# Design review: a minibinder against a bacterial YceI-like protein

The binder covered a surface built mainly from two segments of the target, a bacterial lipid/polyisoprenoid-binding YceI-like domain-containing protein. One presents aromatic, aliphatic and polar side chains from strands and their connecting loop, and the other is a largely hydrophobic loop.

Target: MKSFFLVSLFFSFVLGANYKINESKVTYYGNHYLHKWEGSSSNIKGGVSFNKFNGKYQCSLTIPLNTFSSGNANRDSNMLIYCKAFDFPAIQFQSTSISLNQKSIDIEGSIDFAGIRRPLKTTAIINELSDEYFSIEGQFEISLSEFEIKRPSLMFVKIEDNMQIQYLIKGVINE

Starting binder, 65 residues in three helices: SEEELEKKLEEILQYLREYLKESLKEGRITKEEIKDFLEEVKEAFKENPEEFLKEFERFKKGDEF

Co-folded model of the target and the binder:
């Protein structure tokens, strides 16, 4: 009995799972002395796969820029222009490391945005994690100037360069 | 004239202080941040007053980014 339990537990630990993202929300927060705004997308495409050969999870995500809405159509159109969406219509993320802790997930990878690739590190809080389902949330910040994104001005004062991003990502098993 | 431009600048600064009163009251901005912003406004106005005044009139009409 004890031997079969240990073998079963070990075998389950080695067999990871693939997940498809089925619900998401990514929110950006813009700041200026005179005005604050936010925009969000619920259209993250991609998933999480388990690589049997190295025993590691990999994550690949795509967010089309034209799926962000701030509630202001002129602002959304201007965002597409500033982010060079005609040439680079989507944000791409590829993980290089995913490490699970008891209540959190440390995620490292690269983000392609507006034609520039930059490293990204974020720690997500685990809301739920099972063989069939996950829900995680977290936040990180980006620098618009590091992506060579033109920062619009109001009263000749530019918007804040550092922009907070919040995310909620839910996935289901994808055999 | 220089005197007219200085009067316009003071009107702009007062307008912006009033605009920011609720944000200050609600803690969304600090007094130091208002001071920093108004100094940037002063510098921008002095560099090109005519272009600044056009921008200010668009701002008062509710133009946003």
């Amino acid at each position: 009995m004890k031997s079969f339990f240990l073998v079963s537990l070990f075998f389950s630990f080695v067999l990871g799972a693939n997940y498809k993202i089925n619900e998401s929300k990514v929110t950006y927060y813009g700041n200026h002395y005179l005005h604050k705004w936010e925009g969000s997308s619920s259209n993250i495409k991609g998933g999480v796969s388990f690589n049997k050969f190295n025993g590691k999870y990999q994550c690949s995500l795509t967010i089309p820029l034209n799926t962000f809405s701030s509630g202001n159509a002129n602002r959304d159109s201007n965002m597409l222009i500033y982010c060079k969406a005609f040439d680079f219509p989507a944000i791409q993320f590829q993980s290089t490391s995913i490490s699970l802790n008891q209540k959190s997930i440390d995620i490292e990878g690269s983000i392609d945005f507006a034609g520039i690739r930059r490293p990204l590190k974020t720690t997500a809080i685990i809301n739920e994690l099972s063989d069939e389902y996950f829900s995680i949330e977290g936040q990180f910040e980006i620098s618009l100037s590091e992506f060579e994104i033109k920062r619009p001005s109001l009263m000749f004062v530019k918007i804040e360069d550092n922009m907070q991003i919040q995310y909620l990502i839910k996935g289901v098993i994808n055999e | 004239s220089e005197e007219e431009l200085e009067k316009k600048l003071e009107e702009i600064l007062q307008y912006l202080r009033e605009y920011l009163k609720e944000s200050l009251k609600e803690g969304r901005i600090t007094k130091e941040e208002i001071k920093d912003f108004l100094e940037e406004v002063k510098e921008a106005f002095k560099e090109n007053p005519e272009e600044f005044l056009k921008e200010f009139e668009r701002f008062k009409k509710g133009d946003e980014f």

The target segments run from Asn31 to Trp37 and from Pro152 to Ile159, with Arg75 on a nearby helix. All structures and outcomes here were computed from predictions of the complex, and none was measured. Each candidate was made from the best design so far and compared with it. Substitutions always refer to the binder.

## E40M and E51A

E40M with E51A strengthened the modelled interaction, and both were kept. In helix 2, Glu40 had rested against target Val157, while methionine also reached target Tyr33, plausibly a better match for these nonpolar surfaces. Position 51 in helix 3 only grazed target Phe156 either way. Neither substitution was tested alone.

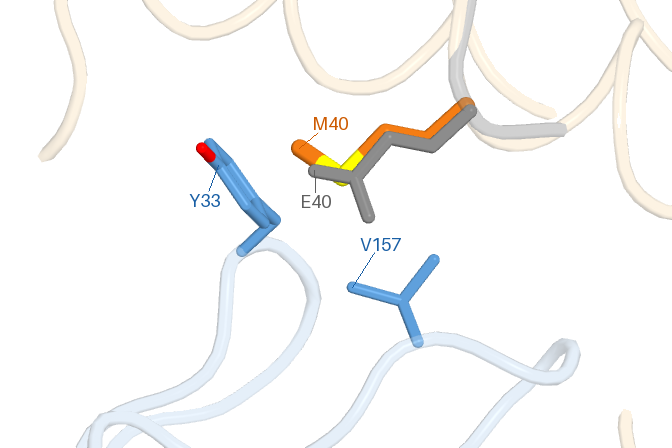
E40M beside target Tyr33 and Val157, with the old side chain gray, the new one orange and target residues blue. Throughout, dashed lines are the polar contacts of just the one model drawn; only those that persist from model to model count as bonds in the text.

## A44K

A44K, in helix 2, was predicted to be beneficial and was carried forward. Lysine lay against target Phe156, as alanine had. Elsewhere, binder Ser23 gained a hydrogen bond to the backbone of target Tyr33, binder Glu26 a salt bridge to target Lys36, and binder Arg28 packing against target Asn31. Binder Met40 lost its hold on target Tyr33 and Val157. The benefit may have come from this wider resettling.

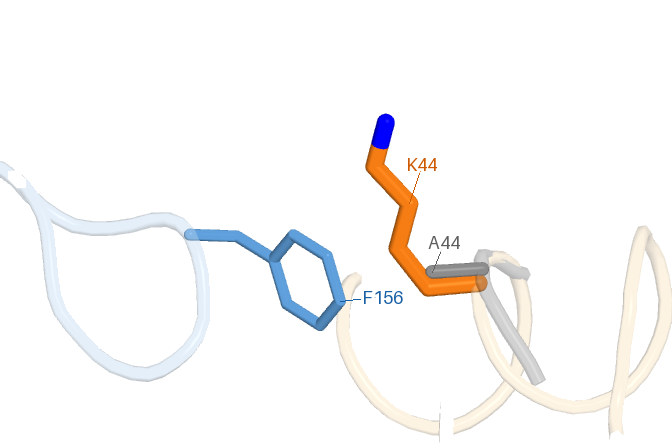
A44K beside target Phe156, with the old binder overlaid on the new pose.

## R28Y and F65D

The candidate carrying R28Y and F65D ranked far lower, with no reliable placement on the target. Binder loop residue Arg28 had lain against target Asn31, His35 and Lys36 and hydrogen-bonded to the backbone of His32. The binder's terminal Phe65 had covered target Trp37, Pro152 and Ile159. Aspartate seems ill-suited to that hydrophobic patch, but either substitution could have been responsible.

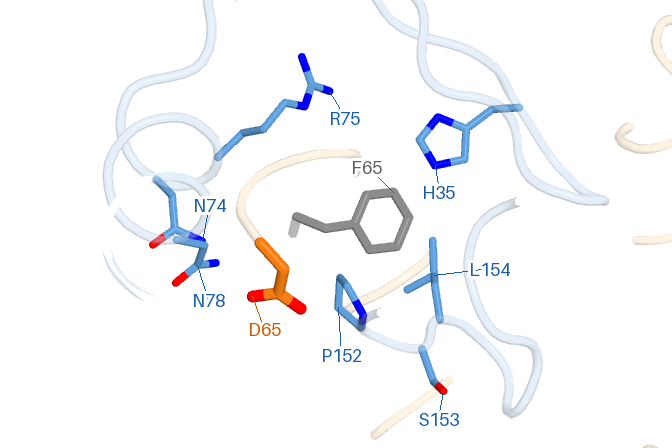
F65D near target His35, Arg75, Pro152 and Leu154.

## F37M and E64R

Pairing F37M with E64R was predicted to be strongly deleterious, and the binder found no dependable pose. Phe37 in helix 2 had spanned both target segments, touching Tyr33, Leu34, Met155 and Val157. Glu64 in the binder's tail had only brushed target Asn74, Arg75, Asn78 and Leu154. Losing the central ring was the likelier cause, though unproven.

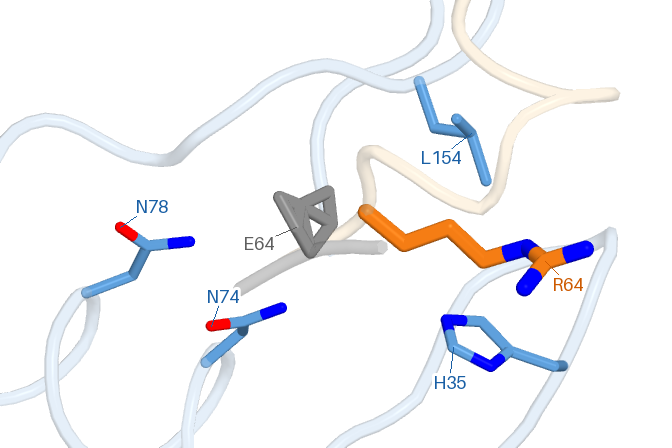
E64R near target His35, Asn74, Asn78 and Leu154.

## L20M

L20M weakened the modelled interaction. Both side chains packed from helix 1 against target Leu34, but binder Arg28 lost contact with target His35. Flexible methionine may have supported this region less well than leucine.

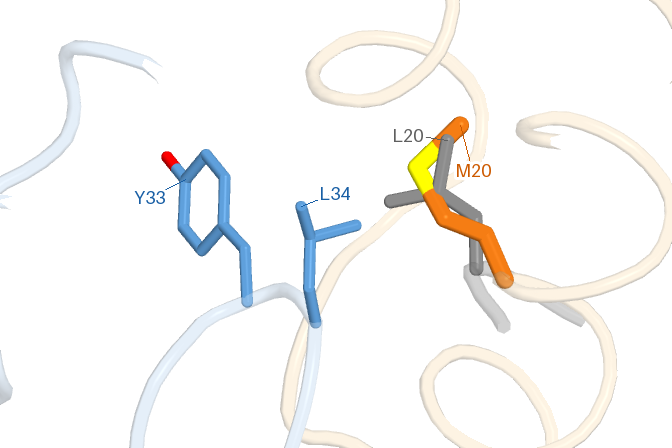
L20M beside target Tyr33 and Leu34.

## E26Q and D63Y

With E26Q and D63Y, the candidate ranked lower. Glutamine in helix 1 gave up the salt bridge to target Lys36 and made no lasting contact. In the tail, aspartate had skimmed target Asn74 and Leu154, and tyrosine skimmed only Leu154. Binder Arg28 also drew away from target Asn31, His32 and the like-charged Lys36. The cost could not be assigned to one substitution.

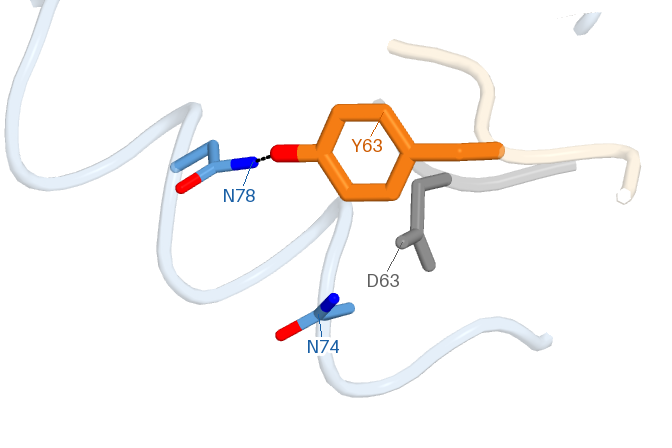
D63Y near target Asn74 and Asn78.

## R28Q and E55I

R28Q together with E55I made the modelled interaction much weaker, leaving the pose uncertain. Glutamine shortened the binder's reach toward target Asn31, His32, His35 and Lys36. In helix 3, Glu55 had packed against target Met155 and Phe156 and hydrogen-bonded to the Met155 backbone, a bond that isoleucine's side chain cannot make. Either loss may have mattered.

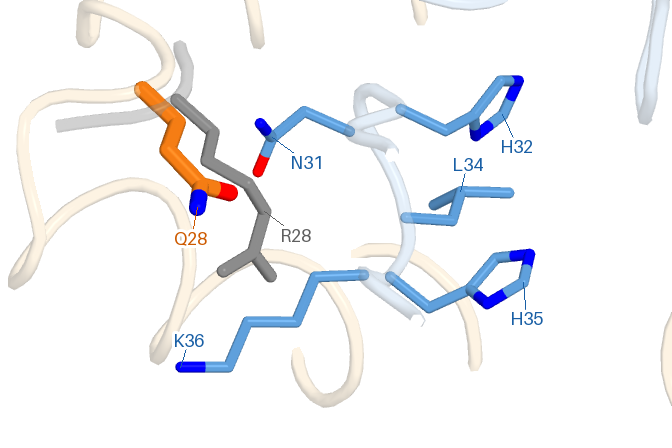
R28Q near target Asn31, His32, His35 and Lys36.

## E26Y

E26Y was predicted to be neutral and was not adopted. Tyrosine made no persistent target contact, so the salt bridge to target Lys36 disappeared, as did the hydrogen bond from binder Arg28 to target His32. Neither bond appeared essential.

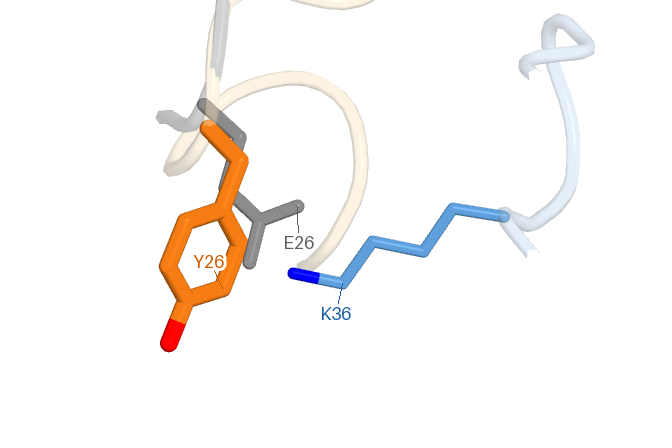
E26Y near target Lys36.

## E26V

The E26V candidate ranked far lower and could not be placed with confidence. Losing the salt bridge to target Lys36 does not explain this, since tyrosine lost it harmlessly. Valine branches close to the backbone and may have disturbed helix 1.

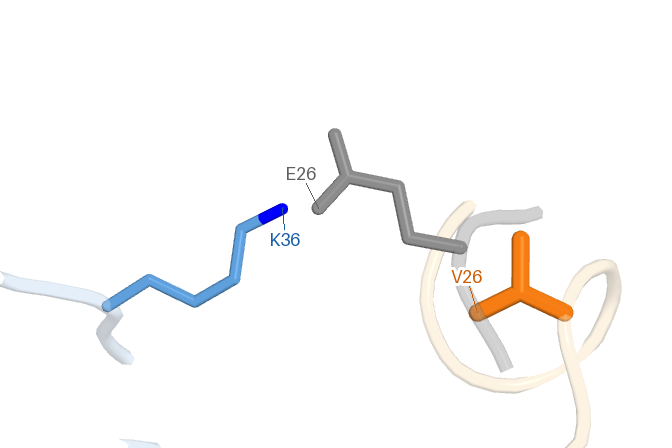
E26V near target Lys36.

## F65H

F65H sharply weakened the modelled interaction. Histidine kept no stable contact where phenylalanine had covered target Trp37, Pro152 and Ile159, and the binder shifted. Its Met40 regained target Tyr33 and Val157, but its Ser23, Glu26 and Arg28 lost their links to target Tyr33, Lys36 and Asn31, respectively. This single substitution suggested that a smaller, more polar ring could not anchor the tail.

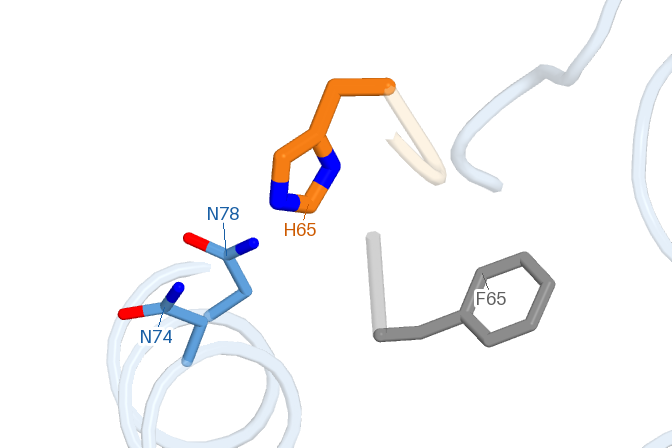
F65H near target Asn74 and Asn78.

## R28E and E33M

R28E combined with E33M was predicted to be highly deleterious. Glutamate replaced a like charge near target Lys36 with an opposite one, yet scarcely reached it and lost arginine's other contacts. Methionine in helix 2 kept the packing on target Tyr33 and added a backbone hydrogen bond to it. Binder Leu16, Ser23 and Glu26 lost contacts with target Leu34, Tyr33 and Lys36, respectively. Arginine's reach may have mattered more than charge matching, although E33M could have contributed.

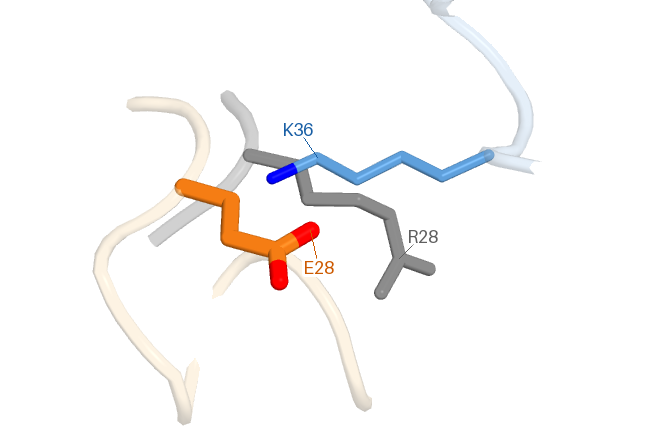
R28E near target Lys36.

## F59L

F59L left the modelled interaction about the same, and phenylalanine was retained. Leucine in helix 3 met the same target residues, Leu34, Leu154 and Met155, while binder Arg58 gained contact with Leu154. Hydrophobic bulk apparently sufficed here without a ring.

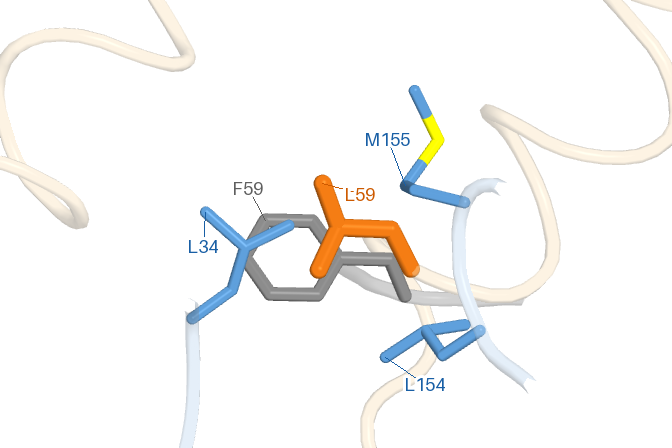
F59L among target Leu34, Leu154 and Met155.

## L20I and E64R

L20I with E64R ranked about level with the best design so far, which stayed in place. Isoleucine loosened the packing on target Leu34, and arginine only grazed target Arg75 and Asn78. Binder Phe65 gained a backbone hydrogen bond to target His35, while binder Phe37 lost target Met155. That E64R was tolerated here pointed further toward F37M as the cause of the earlier large drop.

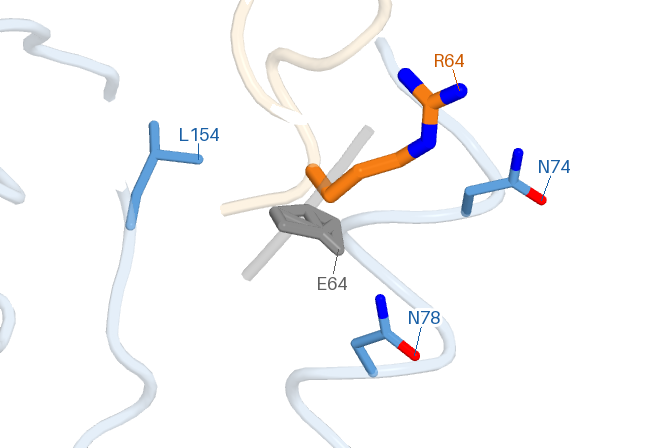
E64R near target Asn74, Asn78 and Leu154.

## E55D and F65S

The combination of E55D and F65S ranked far lower, without a trustworthy pose. Shorter aspartate may not have reached the backbone of target Met155, and serine offered little to cover target Trp37, Pro152 and Ile159. Given the F65H result, losing phenylalanine could have been enough, so the effect of E55D remained unknown.

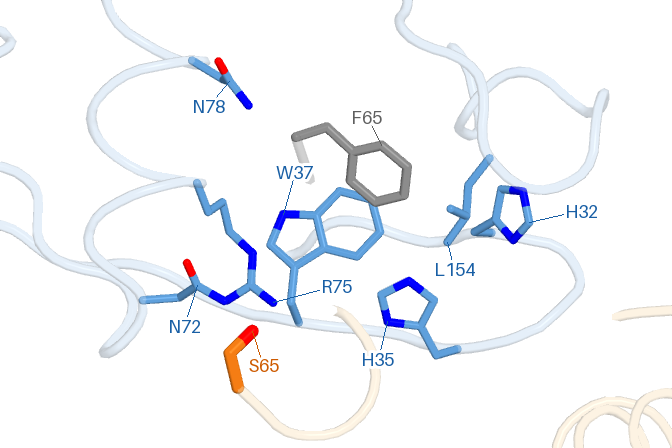
F65S near target His32, His35, Trp37 and Leu154.

## Y19V and E64Y

The modelled interaction grew stronger with Y19V and E64Y, and both were retained. Valine in helix 1 preserved the contact with target Leu34. Tyr64 settled against target His35 and Leu154, where glutamate had made only glancing contacts, while binder Arg28 let go of His35. The new aromatic packing was a plausible source of the gain, but the pair was never separated.

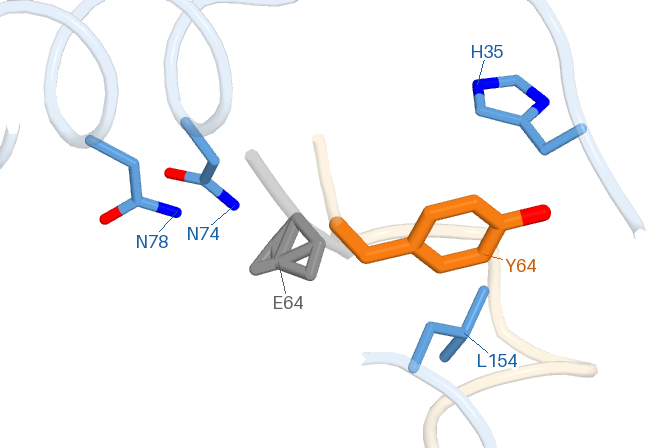
E64Y near target His35, Asn74, Asn78 and Leu154.

## F52I

F52I was predicted to be beneficial and was adopted. From helix 3, isoleucine packed against target Met155 and Phe156, as phenylalanine had. Binder Val41 now reached target Met155 in place of binder Phe56 and Phe59, and binder Arg58 met target Leu154. The smaller side chain may have let the target loop sit more comfortably between the helices.

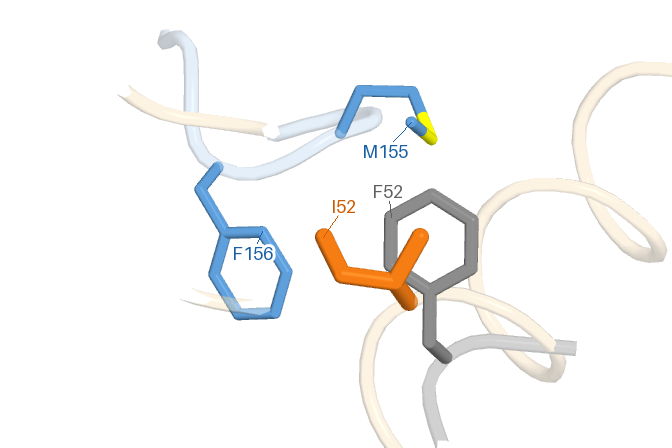
F52I beside target Met155 and Phe156.

## The resulting design

The best design overall carried Y19V, E40M, A44K, E51A, F52I and E64Y. It ranked far higher than the start, with a confidently predicted interface.

Final binder: SEEELEKKLEEILQYLREVLKESLKEGRITKEEIKDFLEMVKEKFKENPEAILKEFERFKKGDYF

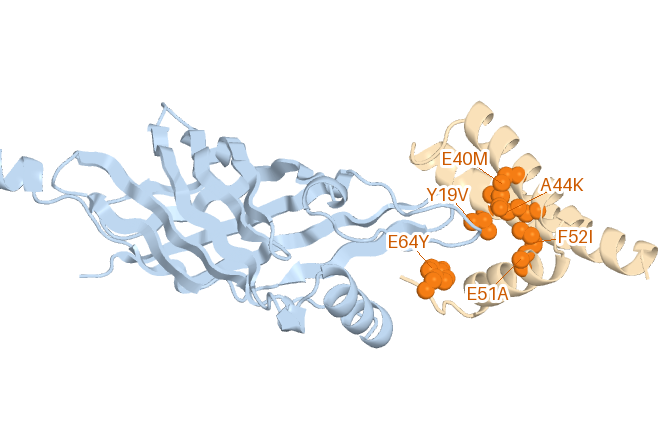
The final complex, with the target pale blue, the binder pale orange and side chains changed from the start as orange spheres.

## What this target wants

The predictions favored hydrophobic cover over both target segments. Binder Leu16, Val19 and Leu20 surrounded target Leu34, and binder Phe37 bridged target Tyr33 and Leu34 to Met155 and Val157. Binder Met40, Val41, Lys44 and Ile52 enclosed target Met155 and Phe156. Isoleucine was preferred to phenylalanine at binder position 52, while leucine and phenylalanine served equally at 59.

In the binder's tail, the predictions favored Phe65 against target Trp37, Pro152 and Ile159, and accommodated Tyr64 against target His35 and Leu154. At the rim, binder Ser23, Arg28, Glu55 and Arg58 hydrogen-bonded to the target backbone. Long polar side chains at 28 and 55 look worth keeping, though they were changed only in paired substitutions. The salt bridge to target Lys36 appeared optional.

The predictions argued against small or polar residues at binder position 65, valine at 26, methionine at 20 and, less certainly, giving up the ring at 37.